Mutating a minibinder against a DUF2442 domain-containing protein

The target was a DUF2442 domain-containing protein from Chromobacterium violaceum.

Target sequence: MEVSANELEAASSRMEMLQREYSTLRSVQYRSEEGVIVFILANDRELKFRPDDLQATYGATPEQLREIEISPSGLGVYFETLEEDVSLIGLLEGRRGSAKWMAEHPLAS

Starting binder sequence: MDEKLAELISVVGTNLAYFRFLKKKGFDPKEVRKSYKKPIELFMKVEDALEKGELTEEKIEEYLDKIEKYDDTMIDELVFKYMQVLEAKKQ

Computed backbone of the complex, before any changes:
Amino acid sequence: MEVSANELEAASSRMEMLQREYSTLRSVQYRSEEGVIVFILANDRELKFRPDDLQATYGATPEQLREIEISPSGLGVYFETLEEDVSLIGLLEGRRGSAKWMAEHPLAS
Amino acid sequence: MDEKLAELISVVGTNLAYFRFLKKKGFDPKEVRKSYKKPIELFMKVEDALEKGELTEEKIEEYLDKIEKYDDTMIDELVFKYMQVLEAKKQ
């Protein structure tokens, strides 16, 4: 498969459109008092998940959640110690992991 | 070739085509951001298995599950970053 100039332009344009469609990330941190990972968006919306709610952070210790990088687009999160990624768009769409993982790890009723 | 094998070949081939293109242009994704190292290594591992004919149905499904978290957003972000670098050089 060859990568054309049109494909490069299309890929870049898709990312720019996503950045306009979604509020990007301002900060991501683990709050030990609450035991949750907090994602704060540029529009001040907050998303909170326990580590065990997400495939990427399942079973993680607080120490493993300390080093977090927000991607250049502001739509991705990288947990450096765990070497795992989370998509902001995925979180907003209810994706906590792969479809198989989510079927095996339903949220508590 | 079944539908799952065809999907695996397509996803892996598409992603590696972009990675190799960018590396050839001096924009190596693995050196740009640490988070890209693992998915590139996975795609290369799957490509090697495909070339050697070493994939069972179970491994195909396993790899598809692992790849699911590395969607098109990753490639679009890399291309976006690359295009920004190109624009900066024109200035």
């Amino acid at each position: 498969m060859e990568v054309s100039a049109n494909e490069l332009e299309a890929a870049s344009s898709r990312m720019e459109m996503l950045q306009r469609e979604y509020s990007t990330l301002r900060s991501v941190q683990y709050r030990s008092e609450e035991g949750v990972i907090v994602f704060i968006l540029a529009n001040d919306r907050e998303l909170k998940f326990r580590p065990d709610d997400l495939q990427a952070t399942y079973g993680a210790t607080p120490e493993q959640l300390r080093e977090i990088e927000i991607s250049p687009s502001g739509l991705g999160v990288y947990f450096e110690t765990l070497e795992e990624d989370v998509s902001l768009i995925g979180l907003l769409e209810g994706r906590r992991g792969s479809a198989k993982w989510m079927a095996e790890h339903p949220l508590a009723s | 070739m079944d539908e799952k094998l065809a999907e695996l070949i397509s996803v892996v081939g598409t992603n590696l085509a972009y990675f190799r293109f960018l590396k050839k242009k001096g924009f190596d994704p693995k050196e740009v951001r640490k988070s890209y190292k693992k998915p590139i290594e996975l795609f290369m591992k799957v490509e090697d298995a495909l070339e050697k004919g070493e994939l069972t149905e179970e491994k195909i499904e396993e790899y598809l599950d692992k790849i699911e978290k590395y969607d098109d957003t990753m490639i679009d972000e890399l291309v976006f970053k690359y295009m920004q670098v190109l624009e900066a050089k024109k200035q």

All structures and effects described here were computed, not measured by experiment.

The binder bearing T73V was predicted to perform like its parent, the best design so far and at this point the starting sequence. In binder helix 4, threonine had only grazed the target's M15, whereas valine rested against it. The added nonpolar contact brought no clear benefit, and T73 stayed.

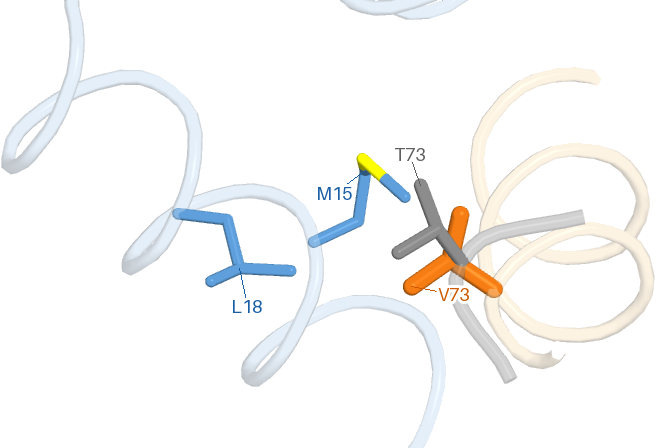
T73V near target M15 and L18, with the old side chain in gray, the new one in orange and target residues in blue. Here and below, any dashes link polar atoms that lie close in one sampled model; the discussion ignores those that don't recur across predictions.

When F21L/E68L was put into the binder, predicted affinity held. Leucine at 21, in helix 1, kept phenylalanine's contacts with target V3 and L8. Leucine at 68, in helix 3, gave up glutamate's contact with target S98 and its hydrogen bond to the A99 backbone. New contacts elsewhere with target L8 and M15 may have compensated. Neither mutation was kept.

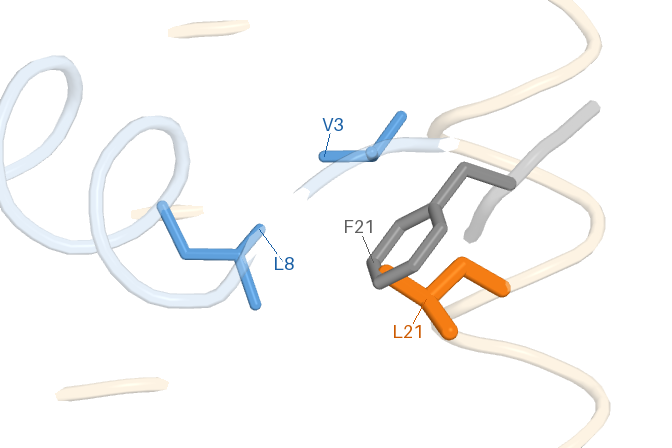
F21L with target V3 and L8.

Computationally, the binder carrying K69R/K81Y bound more favorably than the parent. Arginine in helix 3 preserved the salt bridge to target E84 and also reached Q55. Tyrosine in helix 4 lay against target P72, as lysine had, but aromatic rings generally suit a proline surface well. Either mutation could have supplied the gain, and the pair became the new parent.

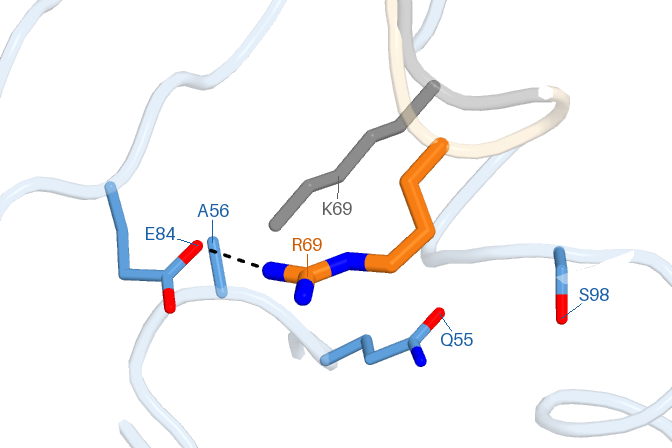
K69R with target Q55, A56, E84 and S98.

The predicted change in binding for Y18F/R33W was a decrease. Phenylalanine in helix 1 kept contact with target V3 but exchanged M1 for L8. Tryptophan at loop position 33 spread over target S71, P72, G76, V77 and Y78, yet could not replace arginine's salt bridge to E69. Although binder K34 picked up that partner, more contact did not make a better design, and the parent stayed.

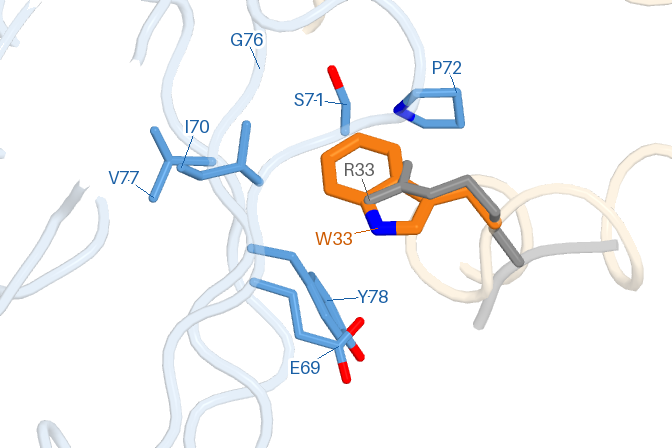
R33W with target E69, S71, P72 and the stretch from G76 to Y78.

With F80Y, the modelled affinity stayed where it was. The ring, in helix 4, still covered target M15, E16, Q19 and S73, and its new hydroxyl formed a hydrogen bond to Q19. Such a bond may do little more than replace one to water. F80 was retained.

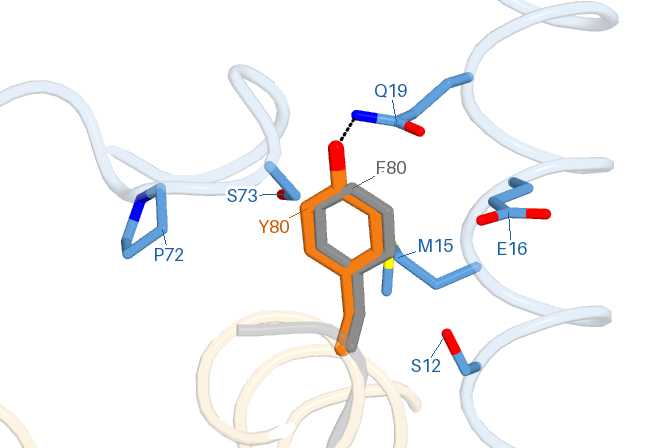
F80Y with target M15, E16, Q19 and S73.

F21M/D76L appeared neutral for predicted binding. Methionine met target V3 and L8, just as phenylalanine had. Leucine at 76, in helix 4, kept aspartate's contacts with target A11, R14 and M15 but lost the salt bridge to R14. That bridge was apparently dispensable in this combination, perhaps because leucine suited the nonpolar neighbors. The pair was not adopted.

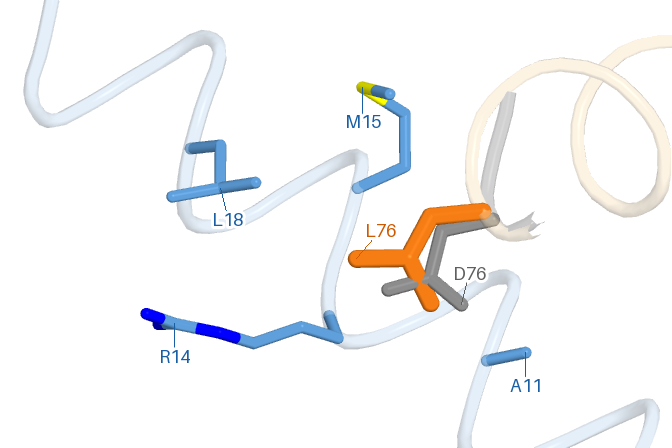
D76L with target A11, R14, M15 and L18.

The binder bearing D71N/Y81W matched the parent in the predictions. Aspartate at loop position 71 had hydrogen-bonded to target S87, while asparagine only brushed L75, G76 and S87. The neighboring binder D72 gained a salt bridge to target R95, and tryptophan at 81 maintained an aromatic contact with target P72. The parent was unchanged.

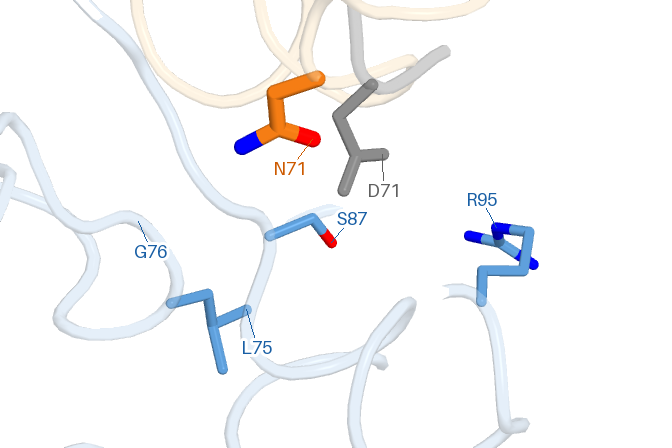
D71N with target L75, G76, S87 and R95.

When E68G/D76E was introduced, predicted affinity fell sharply. Glycine lost the hydrogen bond to the target's A99 backbone, barely reached G97 and S98, and may have weakened binder helix 3. Glutamate at 76 kept the salt bridge to target R14 but left A11 and M15, suggesting that charge alone was not enough there. The two effects could not be separated, and both mutations were dropped.

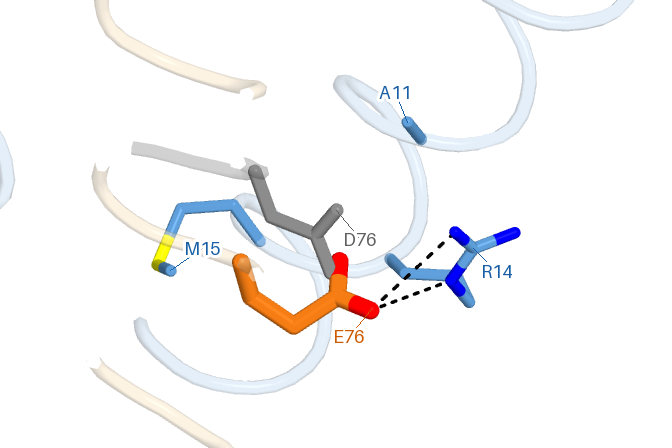
D76E with target A11, R14 and M15.

In the calculations, the binder carrying D65T/D76E bound far less favorably than the parent. D65, in helix 3, had hydrogen-bonded to target S98 and touched K100. The mutant could not be placed reliably on the target, so its contacts offered no explanation. D76E had now featured in two large losses, which cast suspicion on it without isolating it. The design was discarded.

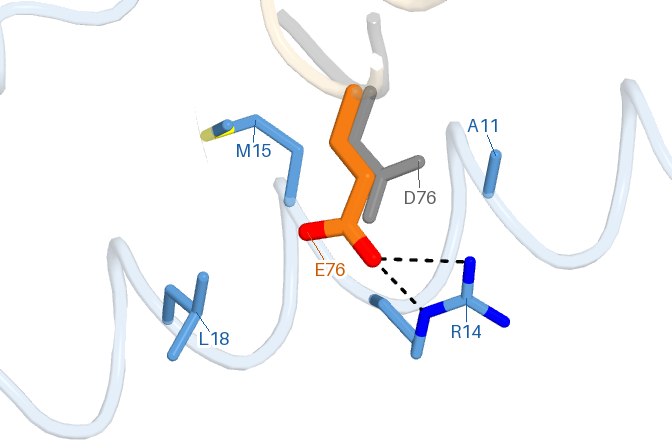
D76E with target A11, R14, M15 and L18.

The predicted change in binding for F80S/Y82L was a large decrease. In the parent, F80 covered target M15, E16, Q19 and S73, whereas its helix 4 neighbor Y82 only skimmed L8. No dependable bound arrangement emerged for the mutant. Replacing a broad ring with a small polar serine was a plausible cause, though Y82L could also have disturbed the binder's fold. Neither was carried forward.

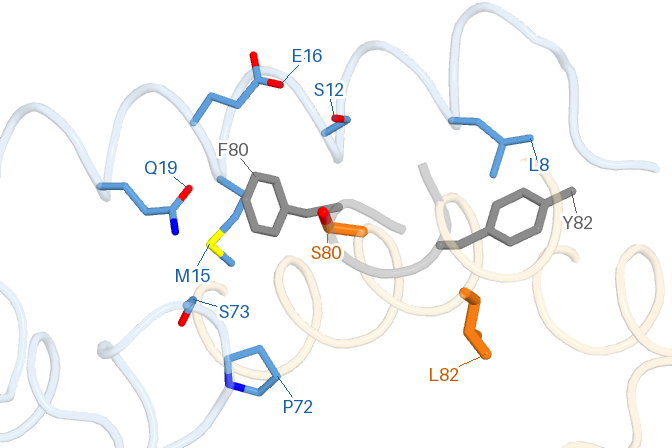
F80S/Y82L with target L8, M15, E16, Q19 and S73.

With Y18R, computed affinity fell. Tyrosine had rested on the target's nonpolar M1 and V3. Arginine abandoned both and put a positive charge near target R14, while binder D76 lost its packing against R14 and M15. Repulsion and lost nonpolar contact probably both contributed, and Y18 stayed.

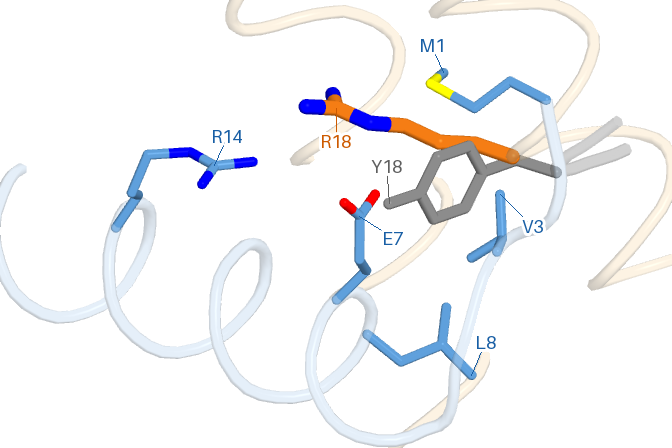
Y18R with target M1, V3, E7, L8 and R14.

M83F appeared to boost binding in the model. Methionine in helix 4 had scarcely reached target S12, but phenylalanine lay along L8, E9 and S12, and binder Y18 gained contact with L8 too. The rigid ring seemed to cover an underused patch of the target helix. This design became the parent.

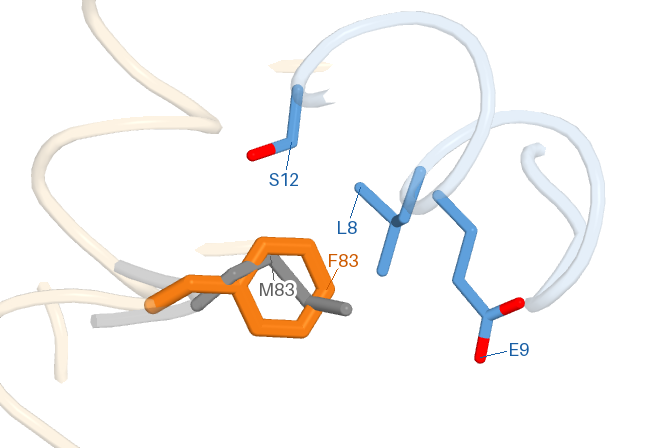
M83F with target L8, E9 and S12.

The binder bearing F21V was predicted to outperform the parent. Valine kept the contact with target V3 and relinquished L8, which binder K25 now touched instead. The smaller side chain may have eased crowding around L8, newly contacted by binder F83, although the contacts alone did not establish this. V21 was carried forward.

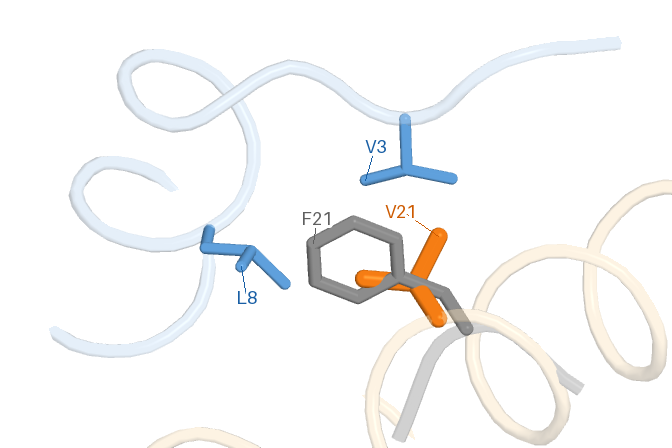
F21V with target V3 and L8.

When F80W was put into the binder, predicted affinity held. Tryptophan kept all of phenylalanine's partners and added target S12 and P72. As with tyrosine, the site accepted a larger aromatic side chain without rewarding it, so F80 remained.

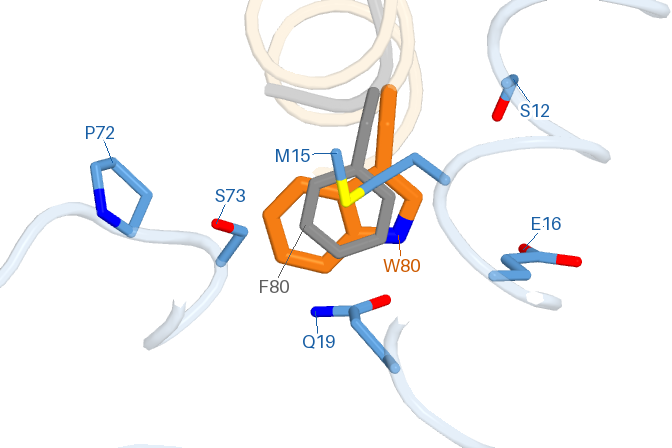
F80W with target S12, M15, E16, Q19, P72 and S73.

Computationally, the binder carrying D65Y/F80L bound much less favorably than the parent. Tyrosine at 65 exchanged the hydrogen bond to target S98 for one to the R96 backbone, leaving K100 and lying against Q55 and R96 through S98. Leucine at 80 reached only target S12 and M15, losing E16, Q19 and S73. Binder K25, K34 and E68 also lost contacts, while others formed, suggesting a shifted interface for which either mutation could be responsible. The parent was kept.

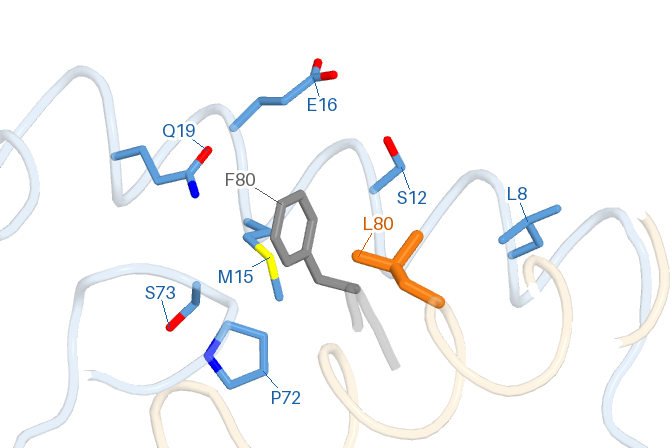
F80L with target S12, M15, E16, Q19 and S73.

The predicted change in binding for Y81L was a decrease. Leucine still touched target P72, but binder F80 lost its contact with target S73. A flat ring probably fitted the proline better than a branched chain did, consistent with the earlier tolerance of tryptophan. Y81 stayed.

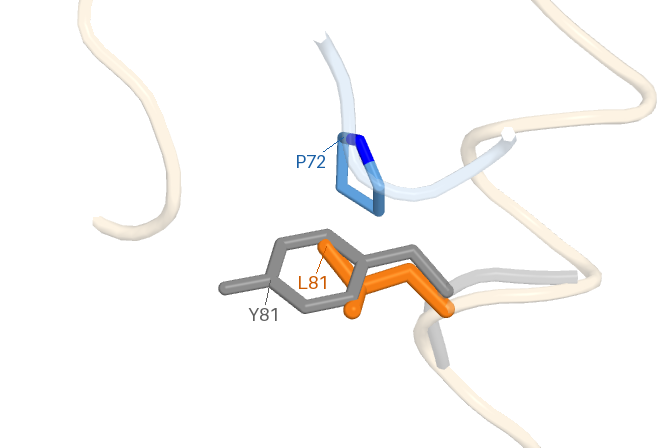
Y81L with target P72.

With E77P, the modelled affinity fell steeply. Glutamate in helix 4 had hydrogen-bonded to target S71 and to both the side chain and backbone of S73. Proline made none of these bonds and touched only target M15. Lacking a backbone amide hydrogen, it may also have distorted the helix. It was not adopted.

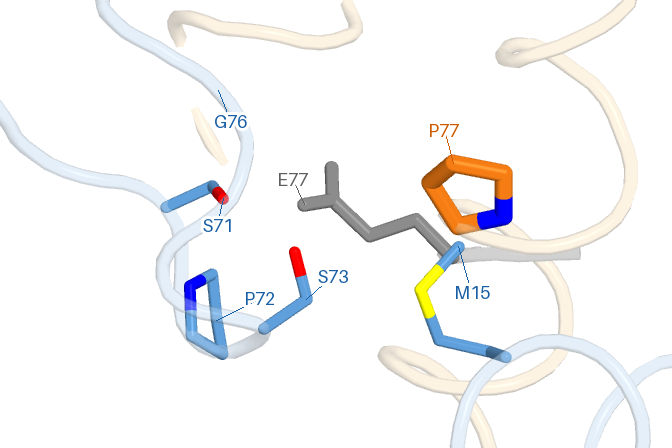
E77P with target M15, S71, P72 and S73.

V21W/D76L appeared to compromise predicted binding severely. Tryptophan reached target V3 and L8, and binder K25 lost its contact with L8. Leucine at 76 again kept target A11, R14 and M15 without the salt bridge. Because D76L had been tolerated alongside F21M, bulk at 21 was the likelier cause, though the parent had changed since then. Both mutations were set aside.

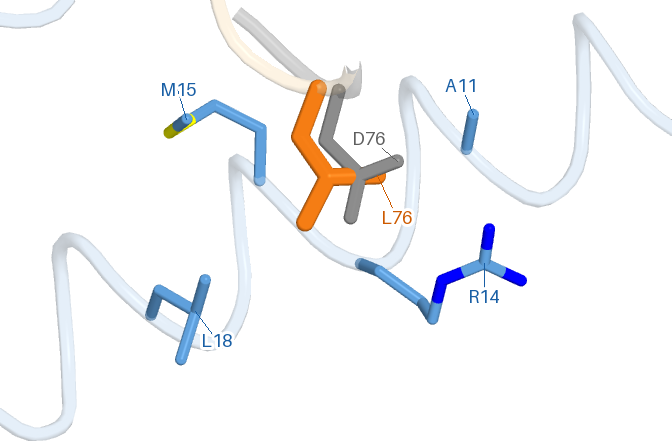
D76L with target A11, R14, M15 and L18.

The binder bearing E77D/Y81L was predicted to underperform the parent. The shorter aspartate preserved the hydrogen bonds to target S71 and S73 and touched M15, while leucine again met P72. Y81L alone had caused a similar decline, so it could account for this one, and E77D showed no sign of rescuing it. The parent stood.

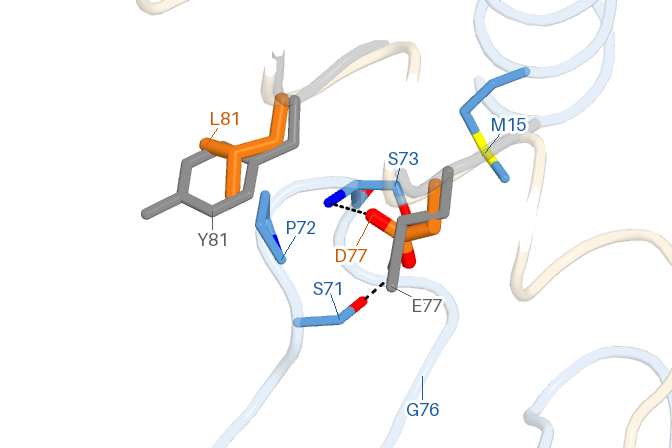
E77D/Y81L with target M15, S71, P72 and S73.

The best design overall carried F21V/K69R/K81Y/M83F. It was predicted to bind far better than the starting binder, and its interface was modelled with confidence.

Final binder sequence: MDEKLAELISVVGTNLAYFRVLKKKGFDPKEVRKSYKKPIELFMKVEDALEKGELTEEKIEEYLDKIERYDDTMIDELVFYYFQVLEAKKQ

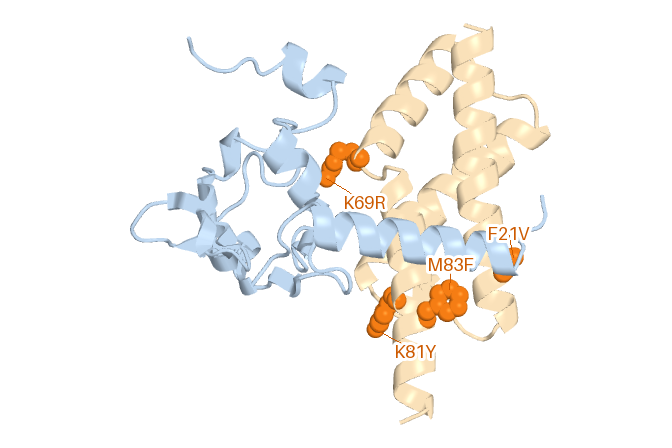
The whole final complex, with the target in pale blue, the binder in pale orange and side chains that differ from the start as orange spheres.

For this target, the predictions favored aromatic side chains on binder helix 4: F80 across target M15, E16 and Q19, Y81 against P72, and F83 along L8, E9 and S12. Tyrosine and tryptophan were tolerated at 80, whereas both designs with smaller residues there fared badly, each with a second mutation. Near the target's N-terminus, the predictions favored Y18 against V3 and L8 and a small nonpolar valine at 21.

Around these, the favored design kept polar side chains matched to target partners. Binder E77 hydrogen-bonded to S71 and S73, bonds that aspartate could also make, and binder D65 hydrogen-bonded to S98. Binder D76 combined a salt bridge to R14 with contact on A11 and M15. Binder R33, K34, K38 and R69 faced the target's acidic E69, E80 and E84.

The predictions argued against arginine at binder position 18, proline at 77 and leucine at 81. Less certainly, since they were tried only in pairs, they disfavored glutamate at 76, tryptophan at 21 or 33, glycine at 68 and replacement of D65. Extra contacts alone often left predicted binding unchanged, and one gain came from making a side chain smaller.